# Design review: a minibinder against ribonuclease VapC

Target, ribonuclease VapC from Pseudomonadota: MIVVDTSVWIFALRDVQRESVAKLHRATAQGKILLGDMVLLEVLRGAHDDRHATFLETHLRKYPIVPMMDDRLAVAAAANYRHLRARGITIRALADLIIATFCIEHGHMLLHDDRDFLPMAEYLGLQLA

Starting minibinder, 73 residues: QEEPPSIFQLVRMAKLFKKMAKGIDDDAPGEFYRTAAKYGDATPSELAYRAFKSLGDGYAHLAPDVLREFRAQ

This is the structural model for those sequences.
């Protein structure tokens, strides 16, 4: 399956034309999309007001929503963080670390539009869509 | 046999609704969002009609104009 990062959802929901958004549309048509609960949080917190947030939630719930964090993932994410730190790389967004680790541990690809994921592809085996 | 629109199609409808409701209601995008949430499985035809009707009964006749422009994209 393909997990879609918040960065791509934001561009798509603003109707911005980018290659990542074109990939999202193709993957949606193929039924390959997973919406992580951490991604849902980040998208909804960016809503303009409650009416916009309710609209977004109502229609985003049409995608399969999966919990991204548990105790096993927490251990794996912490190890991934230390591994990158040992290479002089600090992931500042905890959500990015969790999202990337979820994809690695479950064998999912990540569709993103955020350079912050590139070290995790390079050093941790994160597969990119 | 119209299908419910995707969230991406709804975003486009919201932009068209805002454009066509200009001068009627400056809060028009919020009213479209409320309508699209309330009728989450509605077709584009149903949403356009209901959204304009919510601005006032006299505005429902604008729904075909939004639908025509939405379908032309």
């Amino acid at each position: 399956m393909i997990v879609v990062d918040t960065s791509v959802w934001i561009f798509a929901l603003r109707d911005v034309q980018r290659e990542s958004v074109a990939k999202l549309h193709r993957a949606t048509a193929q039924g390959k999309i997973l919406l992580g609960d951490m991604v849902l949080l980040e998208v909804l917190r960016g809503a303009h007001d409650d009416r916009h947030a309710t609209f977004l939630e109502t229609h985003l719930r049409k995608y399969p929503i999966v919990p991204m964090m548990d105790d096993r993932l927490a251990v794996a994410a912490a190890a991934n963080y230390r591994h990158l730190r040992a290479r002089g790389i600090t992931i500042r967004a905890l959500a990015d670390l969790i999202i990337a680790t979820f994809c690695i541990e479950h064998g999912h690809m990540l569709l993103h539009d955020d350079r912050d994921f590139l070290p995790m592809a390079e050093y941790l085996g994160l597969q990119l869509a | 046999q119209e299908e419910p629109p995707s969230i991406f199609q709804l975003v486009r409808m919201a932009k068209l609704f805002k454009k066509m409701a200009k001068g009627i209601d400056d809060d028009a995008p919020g009213e479209f969002y409320r309508t699209a949430a309330k009728y989450g499985d509605a077709t584009p035809s149903e949403l356009a009609y209901r959204a304009f009707k919510s601005l006032g009964d006299g505005y429902a006749h604008l729904a075909p104009d939004v639908l025509r422009e939405f379908r032309a994209q």

The site is mostly helical. The binder's first helix meets a largely hydrophobic patch that includes target Trp9, Leu13, Leu24, Leu56 and Leu60. Its second helix and the flanking loops follow the target from Arg51 to Lys62, and both helices touch target Phe55 and His59.

All structures and binding changes here are computed, not measured in the lab. Each variant mutates the incumbent, the best binder so far, which is initially the starting design.

## Variant 1

Arginine goes in place of Tyr33, a second-helix residue that rests against target His52 and Phe55. The way I see it, this mutation is a predicted loss for binding, and the starting design stays. No reliable pose emerges, but a flexible, charged side chain is plausibly a poor substitute for a ring among aromatic neighbours.

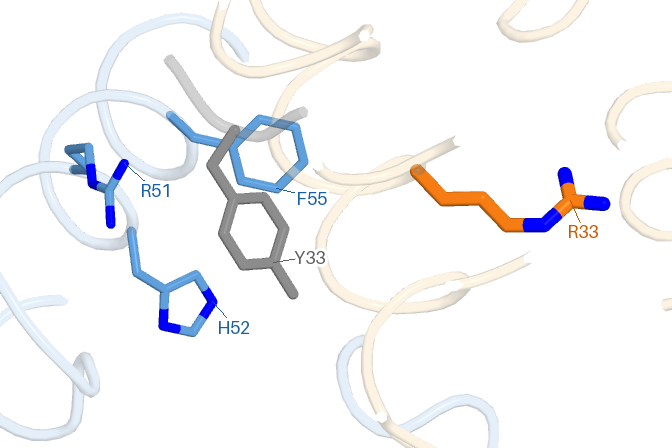
Arginine (orange) in place of Tyr33 (gray), overlaid on the incumbent's pose, with target Arg51, His52 and Phe55 in blue. Dashes in these pictures mark polar contacts in a single prediction; the discussion ignores those that don't recur across predictions.

## Variant 2

This variant has methionine in place of Ala37, whose methyl group touches target Thr54 from the second helix. Predicted binding to the target deteriorates, so alanine stays. The binder's placement becomes uncertain; the gap between the helices may be too narrow for a long side chain.

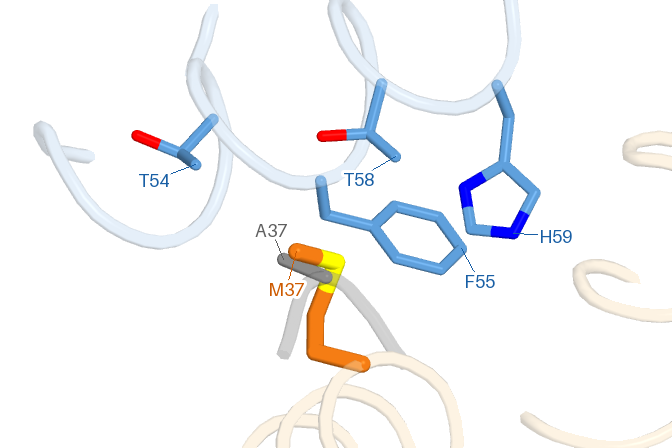
Methionine in place of Ala37, with target Thr54, Phe55, Thr58 and His59.

## Variant 3

Aspartate goes in place of Arg34, which lies on the second helix against target Arg51. The predicted consequence for complex formation is a large gain, and this variant becomes the incumbent. Asp34 keeps the contact and adds a salt bridge, while binder Tyr33 now also reaches target Arg51. The likely reason is that attraction replaces repulsion between two positive side chains.

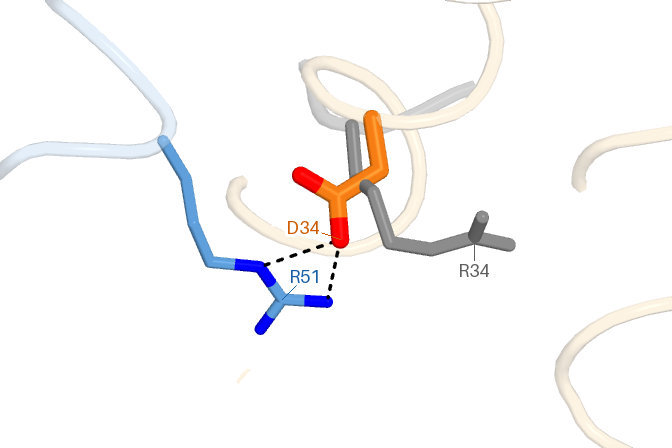
Aspartate in place of Arg34, with target Arg51.

## Variant 4

Leucine goes in place of Asp27, a loop residue that forms a salt bridge with target Arg51. I read the prediction as a loss for binding, and Asp27 stays. Leucine only grazes the arginine and cannot pair with its charge, which probably explains the cost.

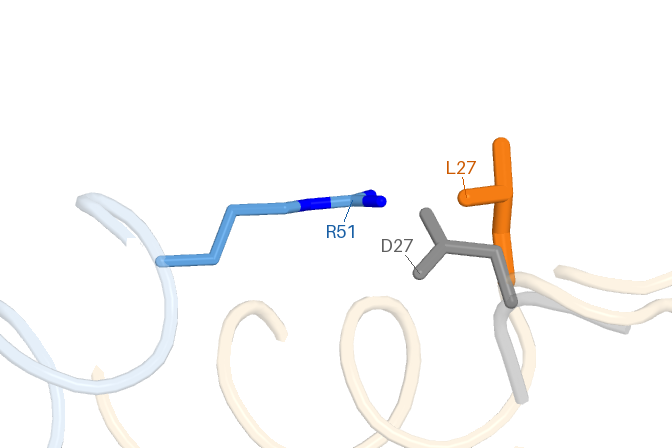
Leucine in place of Asp27, with target Arg51.

## Variant 5

The mutation is tyrosine in place of Leu10, which sits on the first helix against target Phe55 and His59. For this variant, modelled binding deteriorates sharply, and the incumbent stands. There is no dependable pose to inspect, though the larger, stiffer side chain may not fit beside the two target rings.

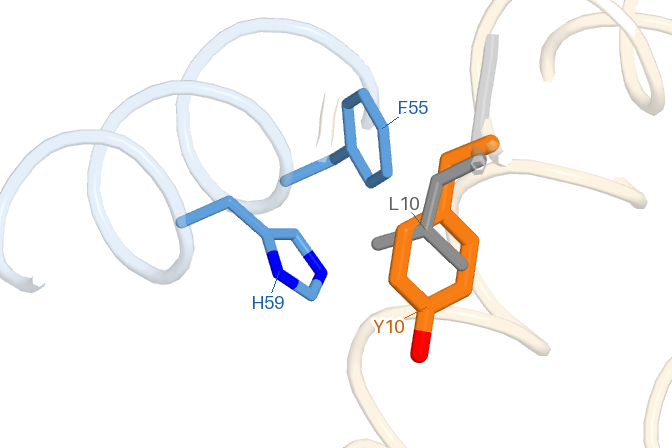
Tyrosine in place of Leu10, with target Phe55 and His59.

## Variant 6

Methionine goes in place of Leu10, and leucine in place of Glu31. The old leucine touches target Phe55 and His59, and the second-helix glutamate pairs with target Arg51. The computed consequence for the complex is a loss, so neither is kept.

Met10 retains both partners, but Leu31 hardly reaches the arginine. Binder Tyr33 also loses contact with target Arg51, and binder Asp41 loses its salt bridge to target Lys62. Weaker charge pairing may be responsible, but the two mutations' effects cannot be separated.

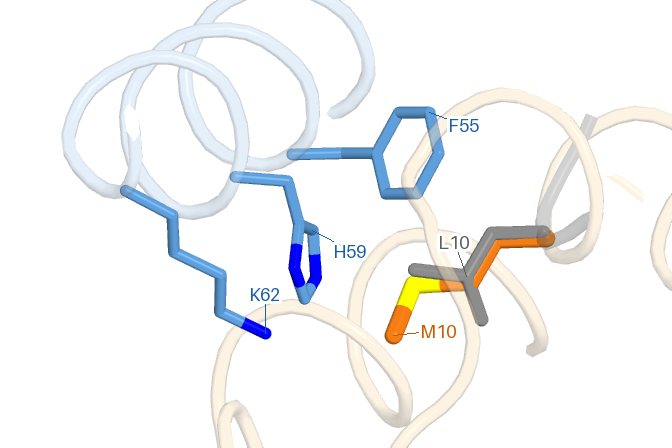
Methionine in place of Leu10, with target Phe55, His59 and Lys62.

## Variant 7

Glutamate goes in place of Leu10, the neighbour of target Phe55 and His59. As I see it, this is a large predicted loss for binding, and leucine stays. The complex has no trustworthy arrangement, perhaps because burying a carboxylate at a hydrophobic contact means stripping away its water.

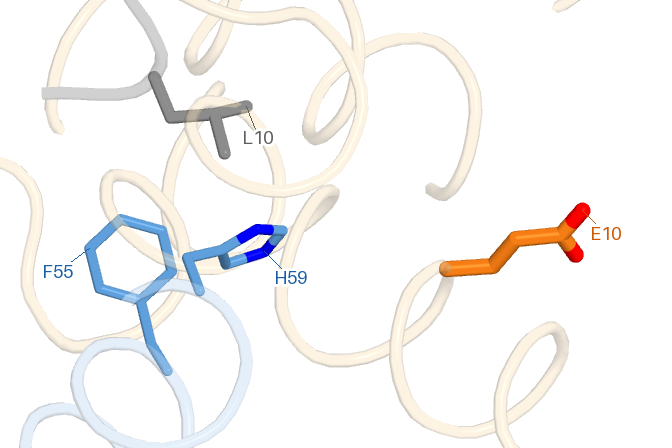
Glutamate in place of Leu10, overlaid on the incumbent's pose, with target Phe55 and His59.

## Variant 8

This variant combines threonine in place of Val11 with tyrosine in place of Gly40. The first-helix valine touches target Leu13 and Phe55, while the loop glycine's backbone hydrogen-bonds to target Lys62. Binding is expected to deteriorate greatly, and both mutations are dropped. The pose is uncertain. A hydroxyl in the hydrophobic patch, a bulky ring in the loop, or both could be at fault.

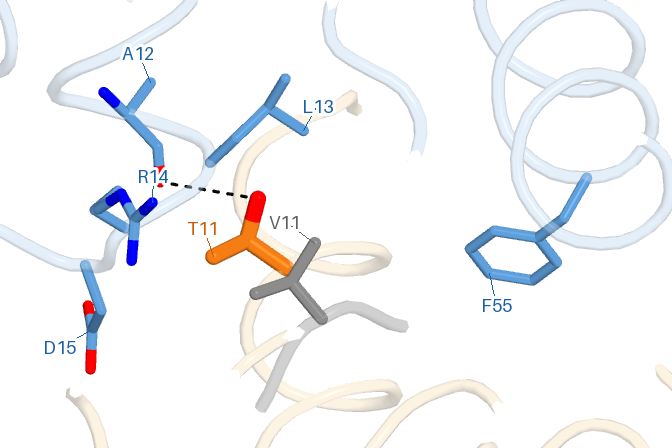
Threonine in place of Val11, with target Ala12, Leu13, Arg14, Asp15 and Phe55.

## Variant 9

Aspartate goes in place of Glu31, and glutamate in place of Asp41. The original acids form salt bridges with target Arg51 and Lys62, respectively. The predicted effect on complex formation is a large loss, and the incumbent stands. Both charges survive, so altered reach may matter, but without a reliable pose the contacts cannot explain the result.

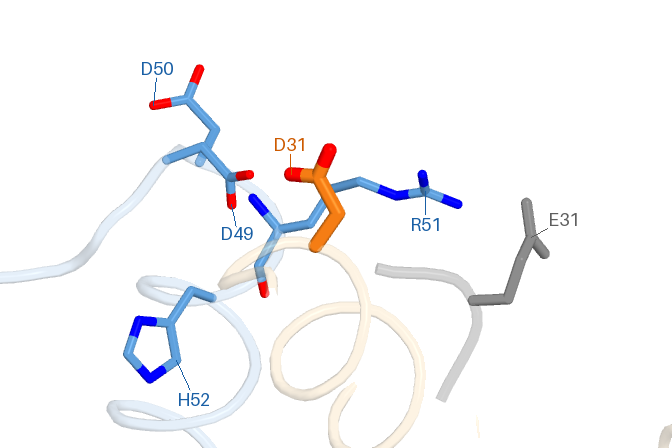
Aspartate in place of Glu31, overlaid on the incumbent's pose, with target Asp49, Asp50, Arg51 and His52.

## Variant 10

Serines go in place of Ile7 and Lys15 on the first helix. The isoleucine nestles among target Leu13, Leu56, His59 and Leu60; the lysine hydrogen-bonds to the backbone of target Arg14 and pairs with target Asp15. To my eye, the pair is a heavy predicted loss for binding, and neither is kept. No clear pose results. Serine is probably too small for either role, though neither mutation is tested alone.

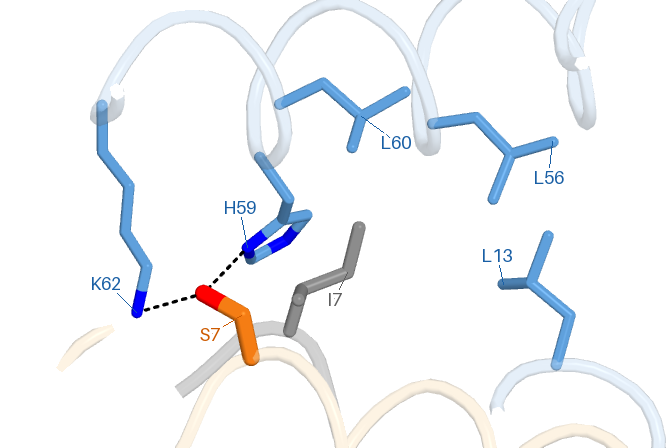
Serine in place of Ile7, with target Leu13, Leu56, His59, Leu60 and Lys62.

## Variant 11

Serine goes in place of Tyr33, which in the incumbent lies against target Arg51, His52 and Phe55. For the serine variant, computed binding deteriorates steeply, so tyrosine stays. The binder cannot be placed with confidence, and the likely cause is removal of a broad packing surface.

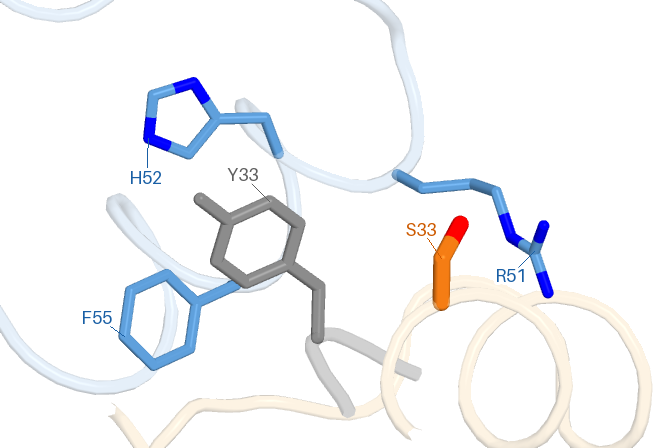
Serine in place of Tyr33, overlaid on the incumbent's pose, with target Arg51, His52 and Phe55.

## Variant 12

Proline goes in place of Gly40, whose backbone hydrogen-bonds to target Lys62. The modelled consequence for complex formation is a gain, and the new incumbent carries Asp34 and Pro40. Proline preserves the hydrogen bond and adds contact with target Thr58. That packing, perhaps helped by a stiffer loop, seems to outweigh a new close approach of like charges, binder Asp27 and target Asp49.

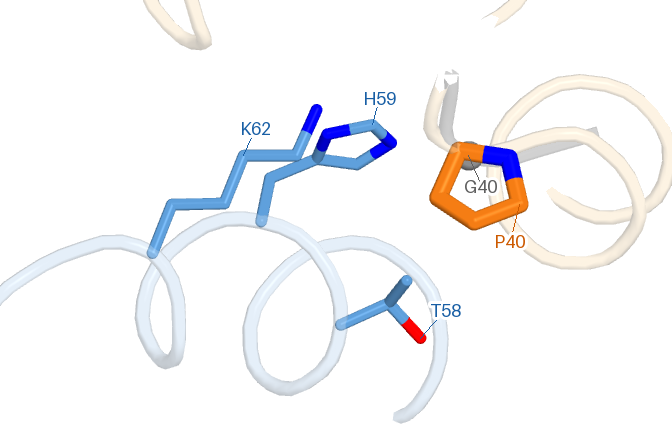
Proline in place of Gly40, with target Thr58, His59 and Lys62.

## Variant 13

Serine goes in place of Glu31, one of the acids paired with target Arg51. The way I read the prediction, this is essentially a non-event for binding, and the incumbent stays. Ser31 scarcely meets the arginine, and binder Gly30 loses its backbone hydrogen bond to that residue, but binder Asp27 is no longer close to target Asp49. These changes may cancel, or the other acids may make Glu31 redundant.

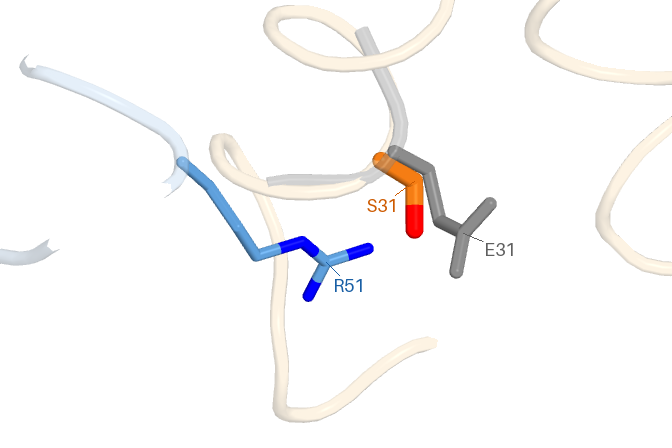
Serine in place of Glu31, with target Arg51.

## Variant 14

Alanine goes in place of Leu10, which spans target Phe55 and His59. Binding to the target is predicted to deteriorate, and leucine is retained. Ala10 reaches only the phenylalanine, and hydrogen bonds disappear between binder Lys15 and target Arg14 and between binder Ala36 and target His59. Alanine probably underfills the space, letting both helices shift.

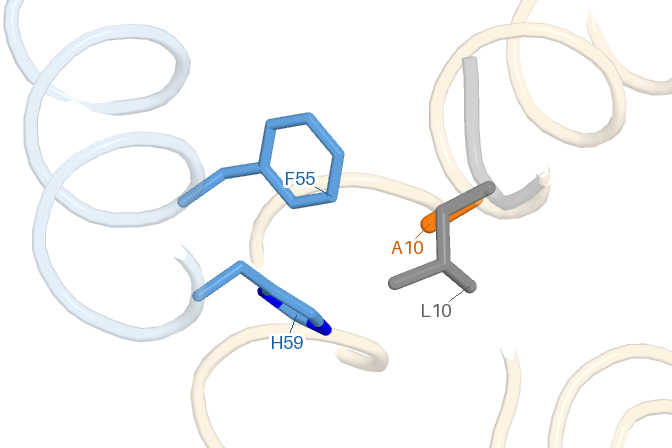
Alanine in place of Leu10, with target Phe55 and His59.

## Variant 15

Serine goes in place of Ala37, which touches target Thr54. The expected consequence for the complex is no real difference, so the incumbent keeps alanine. Ser37 trades that packing for a hydrogen bond to the backbone of target Phe55. Taken with the methionine variant, this suggests that size matters more here than polarity.

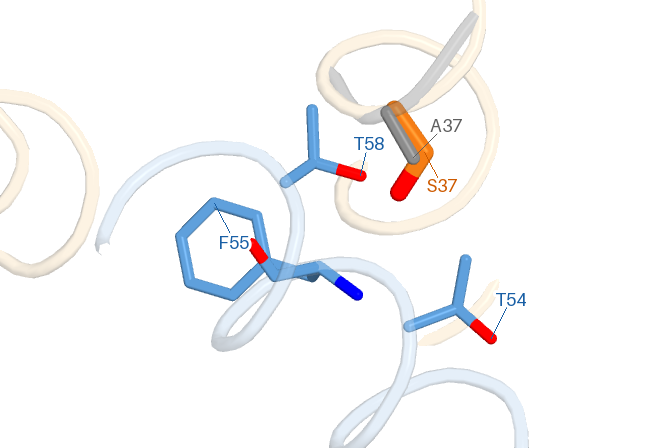
Serine in place of Ala37, with target Thr54, Phe55 and Thr58.

## Variant 16

Isoleucine goes in place of Tyr33, the ring that meets target Arg51, His52 and Phe55. I see a large predicted loss for binding, and tyrosine stays. Ile33 keeps the arginine and phenylalanine contacts but misses the histidine, and separating binder Asp27 from target Asp49 does not compensate. Hydrophobicity alone appears insufficient; the flat shape and reach of tyrosine probably matter.

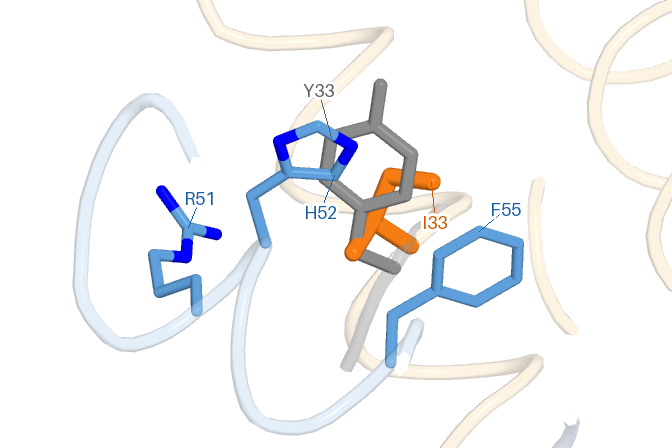
Isoleucine in place of Tyr33, with target Arg51, His52 and Phe55.

## Variant 17

Aspartate goes in place of Ser6, and lysine in place of Glu31. The loop serine has no consistent target contact, while the glutamate pairs with target Arg51. For this variant, predicted binding improves, and both mutations join the incumbent.

Asp6 likewise finds no lasting partner, and Lys31 only brushes the arginine. Binder Asp27 no longer sits near target Asp49, but that also happens with Ser31, without a gain. The contacts do not explain the improvement, and neither mutation can be credited alone.

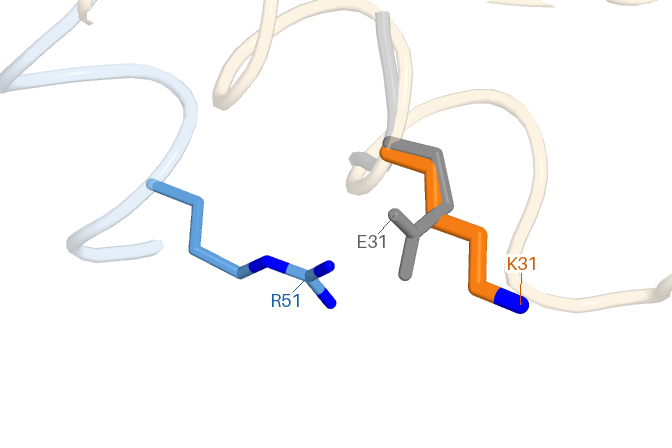
Lysine in place of Glu31, with target Arg51.

## The final design

The best design is variant 17, which carries Asp6, Lys31, Asp34 and Pro40. Its predicted binding is far better than the starting design's, and its interface is modelled with confidence.

Final sequence: QEEPPDIFQLVRMAKLFKKMAKGIDDDAPGKFYDTAAKYPDATPSELAYRAFKSLGDGYAHLAPDVLREFRAQ

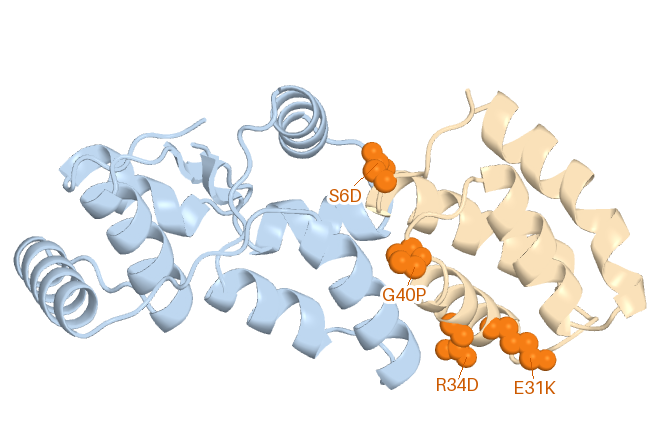
The whole final complex, with the target in pale blue, the binder in pale orange and the side chains that differ from the start as orange spheres.

## What this target wants from a binder

The predictions favor a hydrophobic face on the binder's first helix. Ile7, Phe8 and Val11 cover the patch around target Leu13, although none is tested alone. Against target Phe55 and His59, position 10 prefers a medium-sized nonpolar side chain: leucine beats alanine, and beats tyrosine and glutamate by a wide margin.

On the second helix, they favor aromatic Tyr33 over arginine, serine or isoleucine, and a small alanine or serine over methionine at position 37. In the following loop, Pro40 adds packing against target Thr58 while keeping the backbone hydrogen bond to target Lys62.

Around target Arg51, they favor aspartates at binder positions 27 and 34, whereas the salt bridge from position 31 appears dispensable. The choices to avoid for predicted binding are arginine at 34, losing the acid at 27 or the ring at 33, bulk at 37, and an undersized, oversized or acidic side chain at 10.